# Redesigning an antibody Fv against a Pseudovibrio DUF7683 protein

The target is a DUF7683 domain-containing protein from an unclassified Pseudovibrio.

Target sequence: MPRLIRYFDKATEEERGSLFLINPDLKELQTIFAEPETQPMYDCWPIDSEKARLLRKFVSEDFVFDFSRHEYFLEYDTD

Starting heavy (HC) and light (LC) chains, each numbered sequentially: VH: EVQLVQSGAEVKKPGASVKVSCKASGYTFTTYAMYWVRQAPGQGLEWIGEIYPKVGITNFNEKFKSRATLTVDTSTSTAYLELSSLRSEDTAVYYCARGHPYGYWGQGTLVTVSS VL: DIQMTQSPSSLSASVGDRVTITCKASQNVYNRLAWFQQKPGKAPKGLIYSASYLNSGVPSRFSGSGSGTDFTLTISSLQPEDFATYYCQQQLWGSSTFGQGTKVEIK

Every structure and every change in binding here is a model's prediction, not a measurement.

## 1. HC Y32D, Y52S and K54Y

HC Tyr32 lies against target Cys44 and hydrogen-bonds to its Glu75, HC Tyr52 rests on target Tyr42, and HC Lys54 forms a salt bridge with target Asp77. Would Y32D, Y52S and K54Y together change how the antibody binds?

Yes, it is predicted to bind more weakly, so the start remains the working design. The variant cannot be placed reliably. Losing two rings and shifting charge negative beside an acidic surface may both hurt.

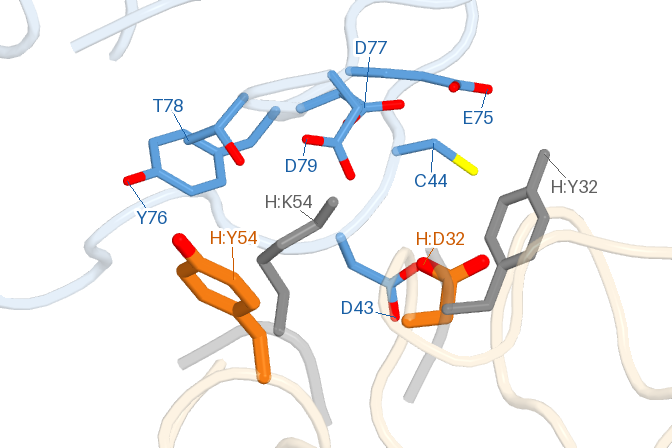
HC K54Y and Y32D overlaid on the earlier pose, with old side chains gray, new ones orange, and target residues including Cys44, Glu75 and Asp77 blue. Dashes in these pictures mark polar contacts in a single prediction; the text follows the consensus of the predictions, so the two can differ.

## 2. HC V55L

HC Val55, in CDR-H2, touches target Tyr42. Would V55L loosen the antibody's hold?

Unlikely; the modelled hold tightens, and this becomes the working design. HC Leu55 meets both Tyr42 and Tyr76 on the target, suggesting that a longer hydrophobic side chain usefully spans the two rings.

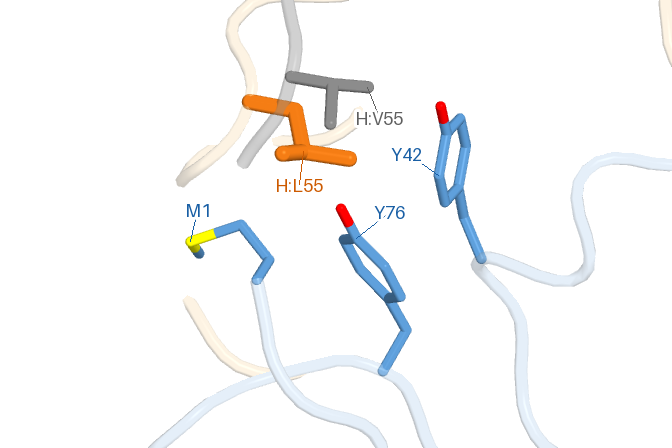
HC V55L with target Met1, Tyr42 and Tyr76.

## 3. HC A33F

HC Ala33, in CDR-H1, only grazes target Asp43. Would the A33F variant outcompete the working design?

No, it is predicted to lose, and is set aside. HC Phe33 contacts target Tyr42 and Asp43, while HC Tyr52 gains a hydrogen bond to the backbone of target Tyr76. These added contacts do not explain the decline.

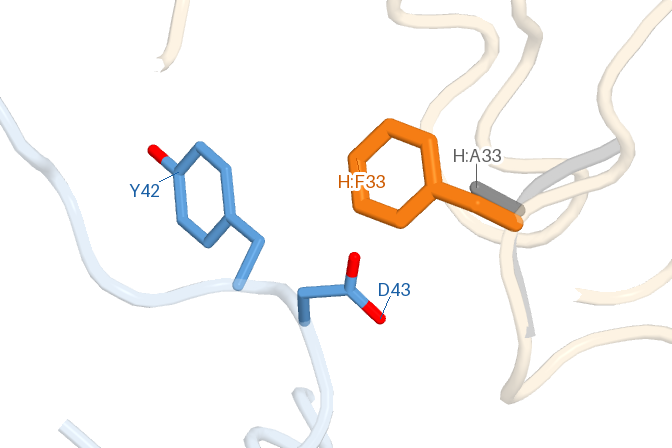
HC A33F with target Tyr42 and Asp43.

## 4. HC Y32K, A33V and P101E

HC Tyr32 engages target Cys44 and Glu75, HC Ala33 brushes target Asp43, and HC Pro101 sits against target Cys44 and Phe73. Is a variant with Y32K, A33V and P101E a worse binder?

Yes, it is computed to be worse, and the working design stands. No dependable binding geometry emerges. Placing a charge against target Phe73 could be costly, but the three effects cannot be separated.

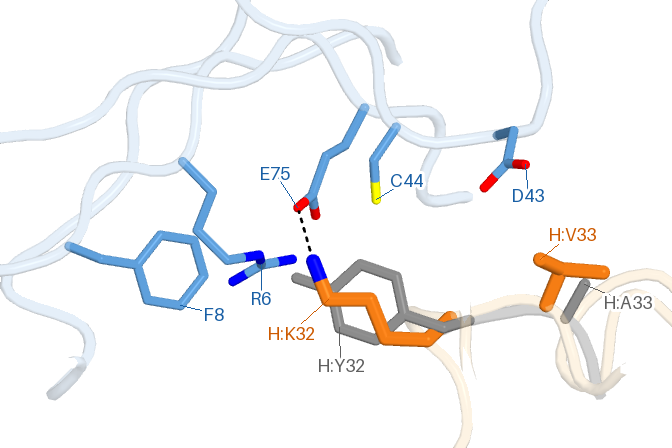
HC Y32K and A33V with target Arg6, Phe8, Asp43, Cys44 and Glu75.

## 5. HC Y52F and H100N

HC Tyr52 now touches target Tyr42 and Asp43, and HC His100, in CDR-H3, leans on target Cys44. Would we regret ordering Y52F with H100N?

Probably; predicted binding worsens, and the pair is dropped. HC Phe52 keeps both contacts, but HC Asn100 only skims target Asp43 and Cys44, and HC Tyr32 loses its packing against target Glu75. A looser fit in this area may be responsible.

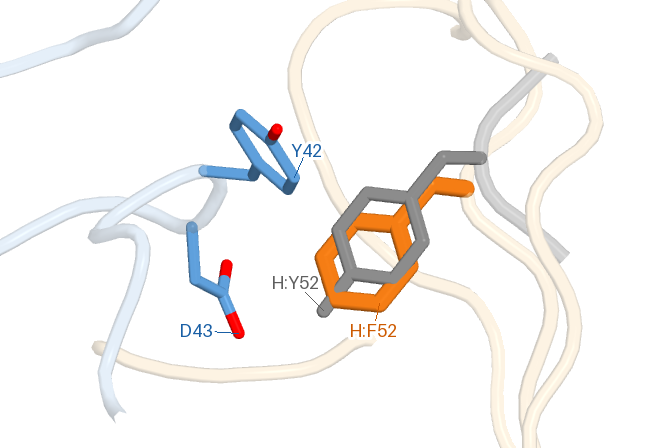
HC Y52F with target Tyr42 and Asp43.

## 6. HC P101G

HC Pro101 sets its ring against target Cys44 and Phe73. Can you tell whether P101G compromises binding?

In the prediction it does, so proline stays. Glycine makes no lasting contact, although HC Tyr35 and the backbone of HC His100 gain hydrogen bonds to target Asp43. These apparently cannot replace proline's nonpolar surface or its stiffening of CDR-H3.

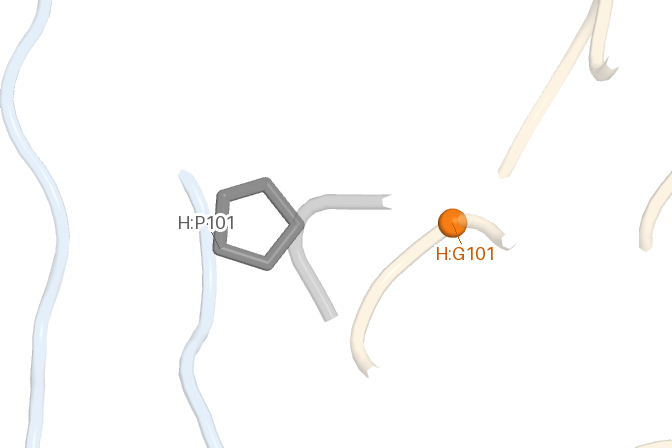
HC P101G, with the old binder overlaid on the new pose and no target residue near enough to draw.

## 7. HC G99I and H100N

HC Gly99 has no stable contact with the target, while neighbouring His100 touches target Cys44. Would G99I with H100N make any difference to binding?

Yes, the variant is predicted to bind more strongly, and both substitutions enter the working design. HC Asn100 now nestles against target Asp43 and hydrogen-bonds to it, as suits an amide facing a carboxylate. HC Ile99 makes no steady contact itself. Since H100N fared worse when paired with Y52F, replacing the flexible glycine may shape the loop so that the asparagine can engage, though neither substitution is tested alone.

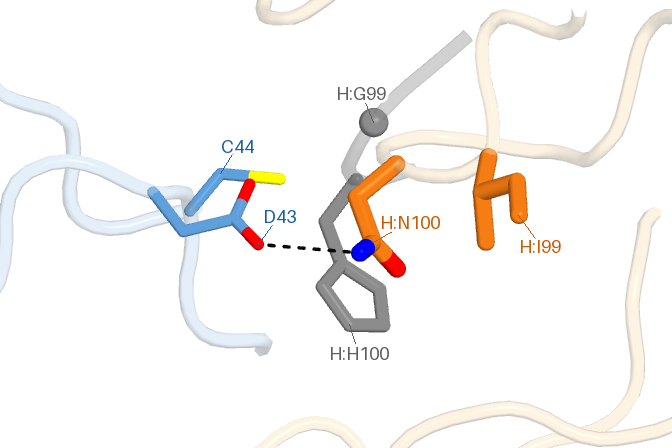
HC H100N and G99I with target Asp43 and Cys44.

## 8. HC A33F and Y52F, LC N55Q

HC Tyr52 rests on target Tyr42, while HC Ala33 and LC Asn55 currently lack steady partners. Would a variant combining HC A33F, HC Y52F and LC N55Q outcompete the working design?

Yes, the prediction says it plausibly would, and all three are carried forward. HC Phe33 covers target Tyr42 and Asp43, HC Phe52 spans target Tyr42 and Tyr76, and LC Gln55 just reaches target Glu13. Elsewhere, HC Thr31 meets target Asp77, and LC Ser56 hydrogen-bonds to the backbone of target Ala11.

Both phenylalanines appeared in losing variants earlier, so context seems to matter. Perhaps they fit around target Tyr42 better as a pair, or alongside the altered CDR-H3.

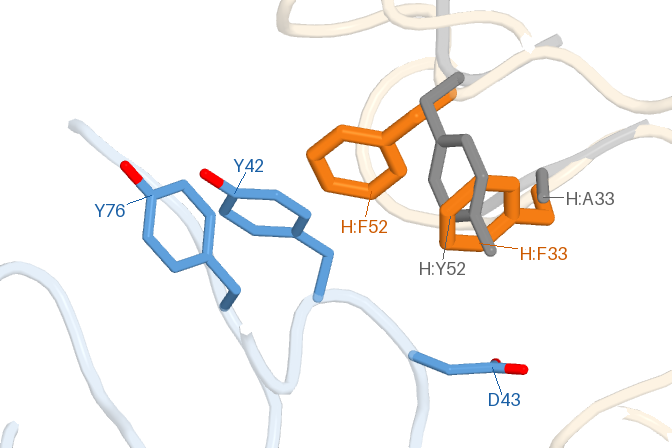
HC Y52F and A33F with target Tyr42, Asp43 and Tyr76.

## 9. LC N31S

LC Asn31, in CDR-L1, has only a glancing contact with target Glu35. Is the N31S variant worse at binding?

No, it is predicted to be about equivalent, and the working design is unchanged. Serine finds no regular partner, and HC Tyr32 loses its packing against target Cys44. The asparagine probably contributes little.

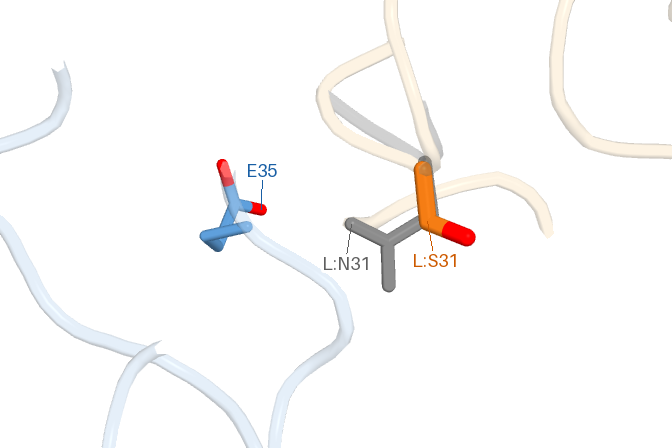
LC N31S with target Glu35.

## 10. LC S95T

LC Ser95 lies in CDR-L3 without consistently touching the target. Is S95T an order we would regret?

Not really; computed binding is essentially unchanged, and serine stays. Threonine makes no consistent contact either, so its extra methyl group presumably has nothing on the target to act on.

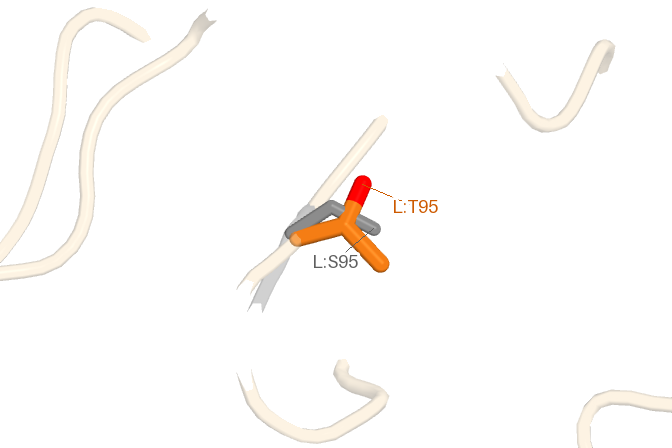
LC S95T, with no target residue near enough to draw.

## 11. HC Y102V

HC Tyr102, in CDR-H3, lies among target Phe8, Glu13, Glu71 and Phe73, and hydrogen-bonds to that Glu71. Would you say Y102V compromises binding?

Yes, predicted binding falls sharply, and the variant is discarded. Valine holds none of those contacts. HC Tyr32 also loses a hydrogen bond to target Arg6, HC Pro101 its contact with target Phe8, and LC Ser56 its bond to target Ala11. Valine is probably too short to reach this patch, and its side chain offers the glutamates no hydrogen-bond donor.

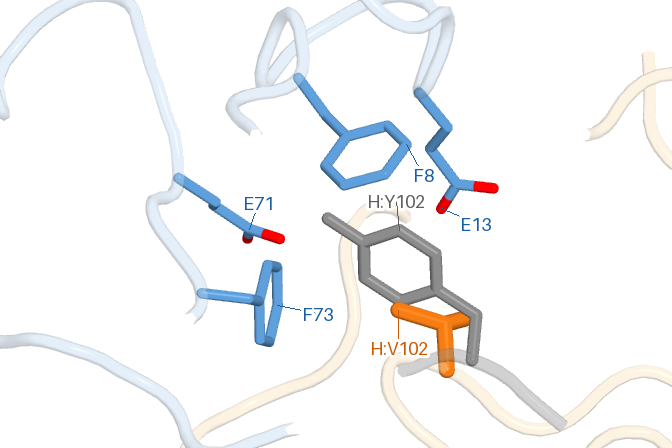
HC Y102V with target Phe8, Glu13, Glu71 and Phe73.

## 12. HC Y102D, LC S95T

HC Tyr102 touches those same two rings and two glutamates, while LC Ser95 remains unengaged. Would HC Y102D with LC S95T alter binding?

Yes, it is expected to be far weaker, and neither is kept. The model finds no trustworthy arrangement of the complex. Because S95T alone was neutral, aspartate is the likely cause: it is short, and target Glu13 and Glu71 should repel it.

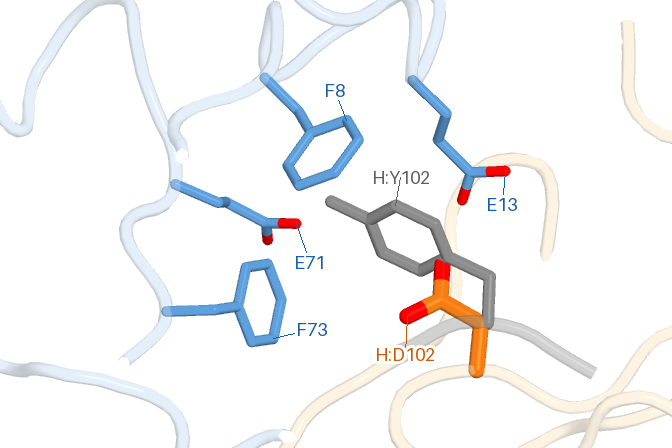
HC Y102D overlaid on the earlier pose, with target Phe8, Glu13, Glu71 and Phe73.

## 13. LC Q91H

LC Gln91, in CDR-L3, has no persistent partner on the target. Would Q91H weaken the antibody's grip?

Unlikely; the predicted grip tightens, and histidine joins the working design. LC His91 hydrogen-bonds to target Asp43, perhaps because its rigid ring presents a donor better than flexible glutamine does. HC Thr31 gains a hydrogen bond to target Arg6, HC Asn100 gains one to the backbone of target Cys44, and LC Tyr30 reaches target Glu35, although HC Pro101 leaves target Phe8.

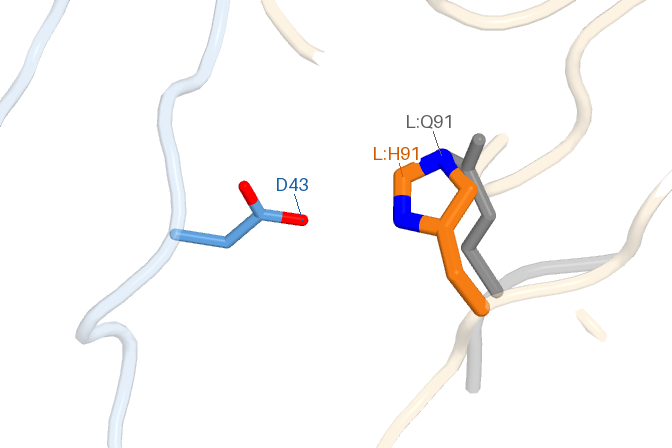
LC Q91H with target Asp43.

## 14. HC T31Y and Y102R

HC Thr31 hydrogen-bonds to target Arg6 and touches its Asp77. HC Tyr102 contacts target Phe8, Glu13 and Phe73 and bonds to its Glu71. Would a variant with T31Y and Y102R outcompete the working design?

Yes, it is predicted to, and it becomes the working design. HC Arg102 forms salt bridges with target Glu13 and Glu71, while HC Tyr31 lies against target Arg6 and Glu15 and hydrogen-bonds to the latter. LC Ser56 switches its hydrogen bond from target Ala11 to target Glu13, and HC Tyr104 and LC Tyr49 lose theirs to target Glu13 and Glu71, respectively.

Either substitution could drive the gain. Still, arginine shares with tyrosine the reach and donor capacity that valine and aspartate lack, which would fit every result at HC position 102.

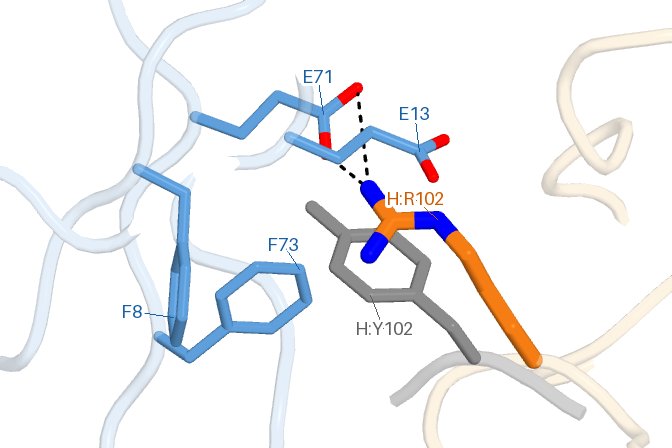
HC Y102R with target Phe8, Glu13, Glu71 and Phe73.

## 15. HC F33Y

HC Phe33 presses against target Tyr42 and Asp43. Is the F33Y variant a poorer binder?

Yes, it is modelled as poorer, so phenylalanine stays. Tyrosine touches the same two residues, so the contacts leave the loss unexplained. Its hydroxyl may be partly buried without a partner.

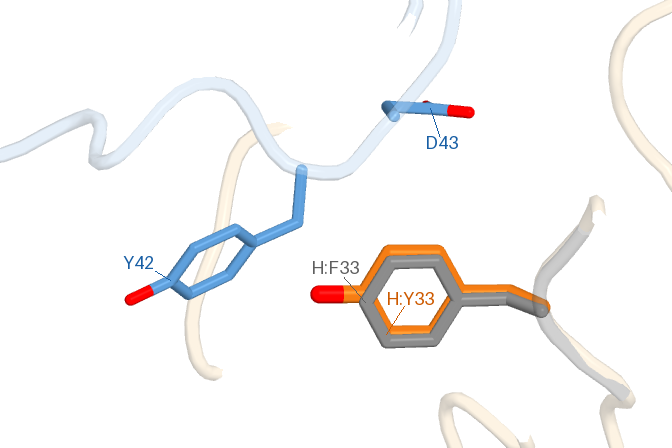
HC F33Y with target Tyr42 and Asp43.

## The resulting design and what the target wants

The best design is variant 14, predicted to bind far better than the start, with a confidently modelled interface. It carries HC T31Y, A33F, Y52F, V55L, G99I, H100N and Y102R, plus LC N55Q and Q91H.

Its sequences: VH: EVQLVQSGAEVKKPGASVKVSCKASGYTFTYYFMYWVRQAPGQGLEWIGEIFPKLGITNFNEKFKSRATLTVDTSTSTAYLELSSLRSEDTAVYYCARINPRGYWGQGTLVTVSS VL: DIQMTQSPSSLSASVGDRVTITCKASQNVYNRLAWFQQKPGKAPKGLIYSASYLQSGVPSRFSGSGSGTDFTLTISSLQPEDFATYYCQQHLWGSSTFGQGTKVEIK

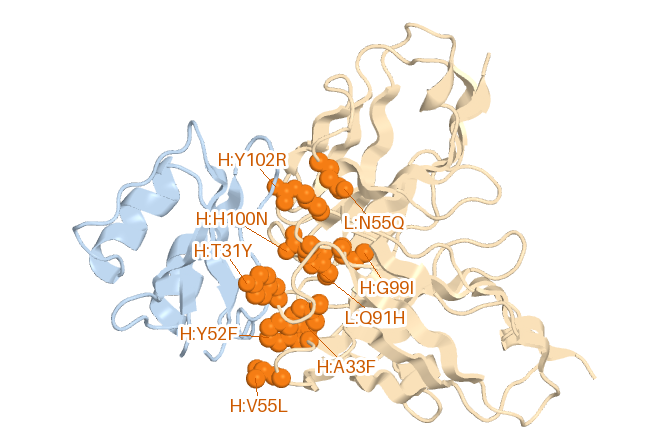
The whole final complex, with the target pale blue, the binder pale orange and side chains that differ from the start as orange spheres.

The predictions favor hydrophobic side chains around target Tyr42 and Tyr76, supplied by HC Phe33, Phe52, Leu55 and Ile57 and by LC Trp93. They also favor keeping HC Pro101 against target Cys44 and Phe73.

At the target's acidic residues, they favor hydrogen-bond donors and positive charge. HC Asn100, LC His91 and LC Arg32 converge on target Asp43, and HC Arg102 bridges target Glu13 and Glu71. HC Tyr31, Tyr32 and Lys54 pair with target Glu15, Glu75 and Asp77, respectively.

They argue against short or acidic side chains at HC 102, glycine at HC 101 and tyrosine at HC 33, and every variant that added a carboxylate fared worse, though always with other substitutions present. Conservative changes at LC 31 and 95 make little predicted difference. HC Phe33, Phe52 and Asn100 are favored only in certain combinations, so they are best carried over with their neighbours, including HC Ile99.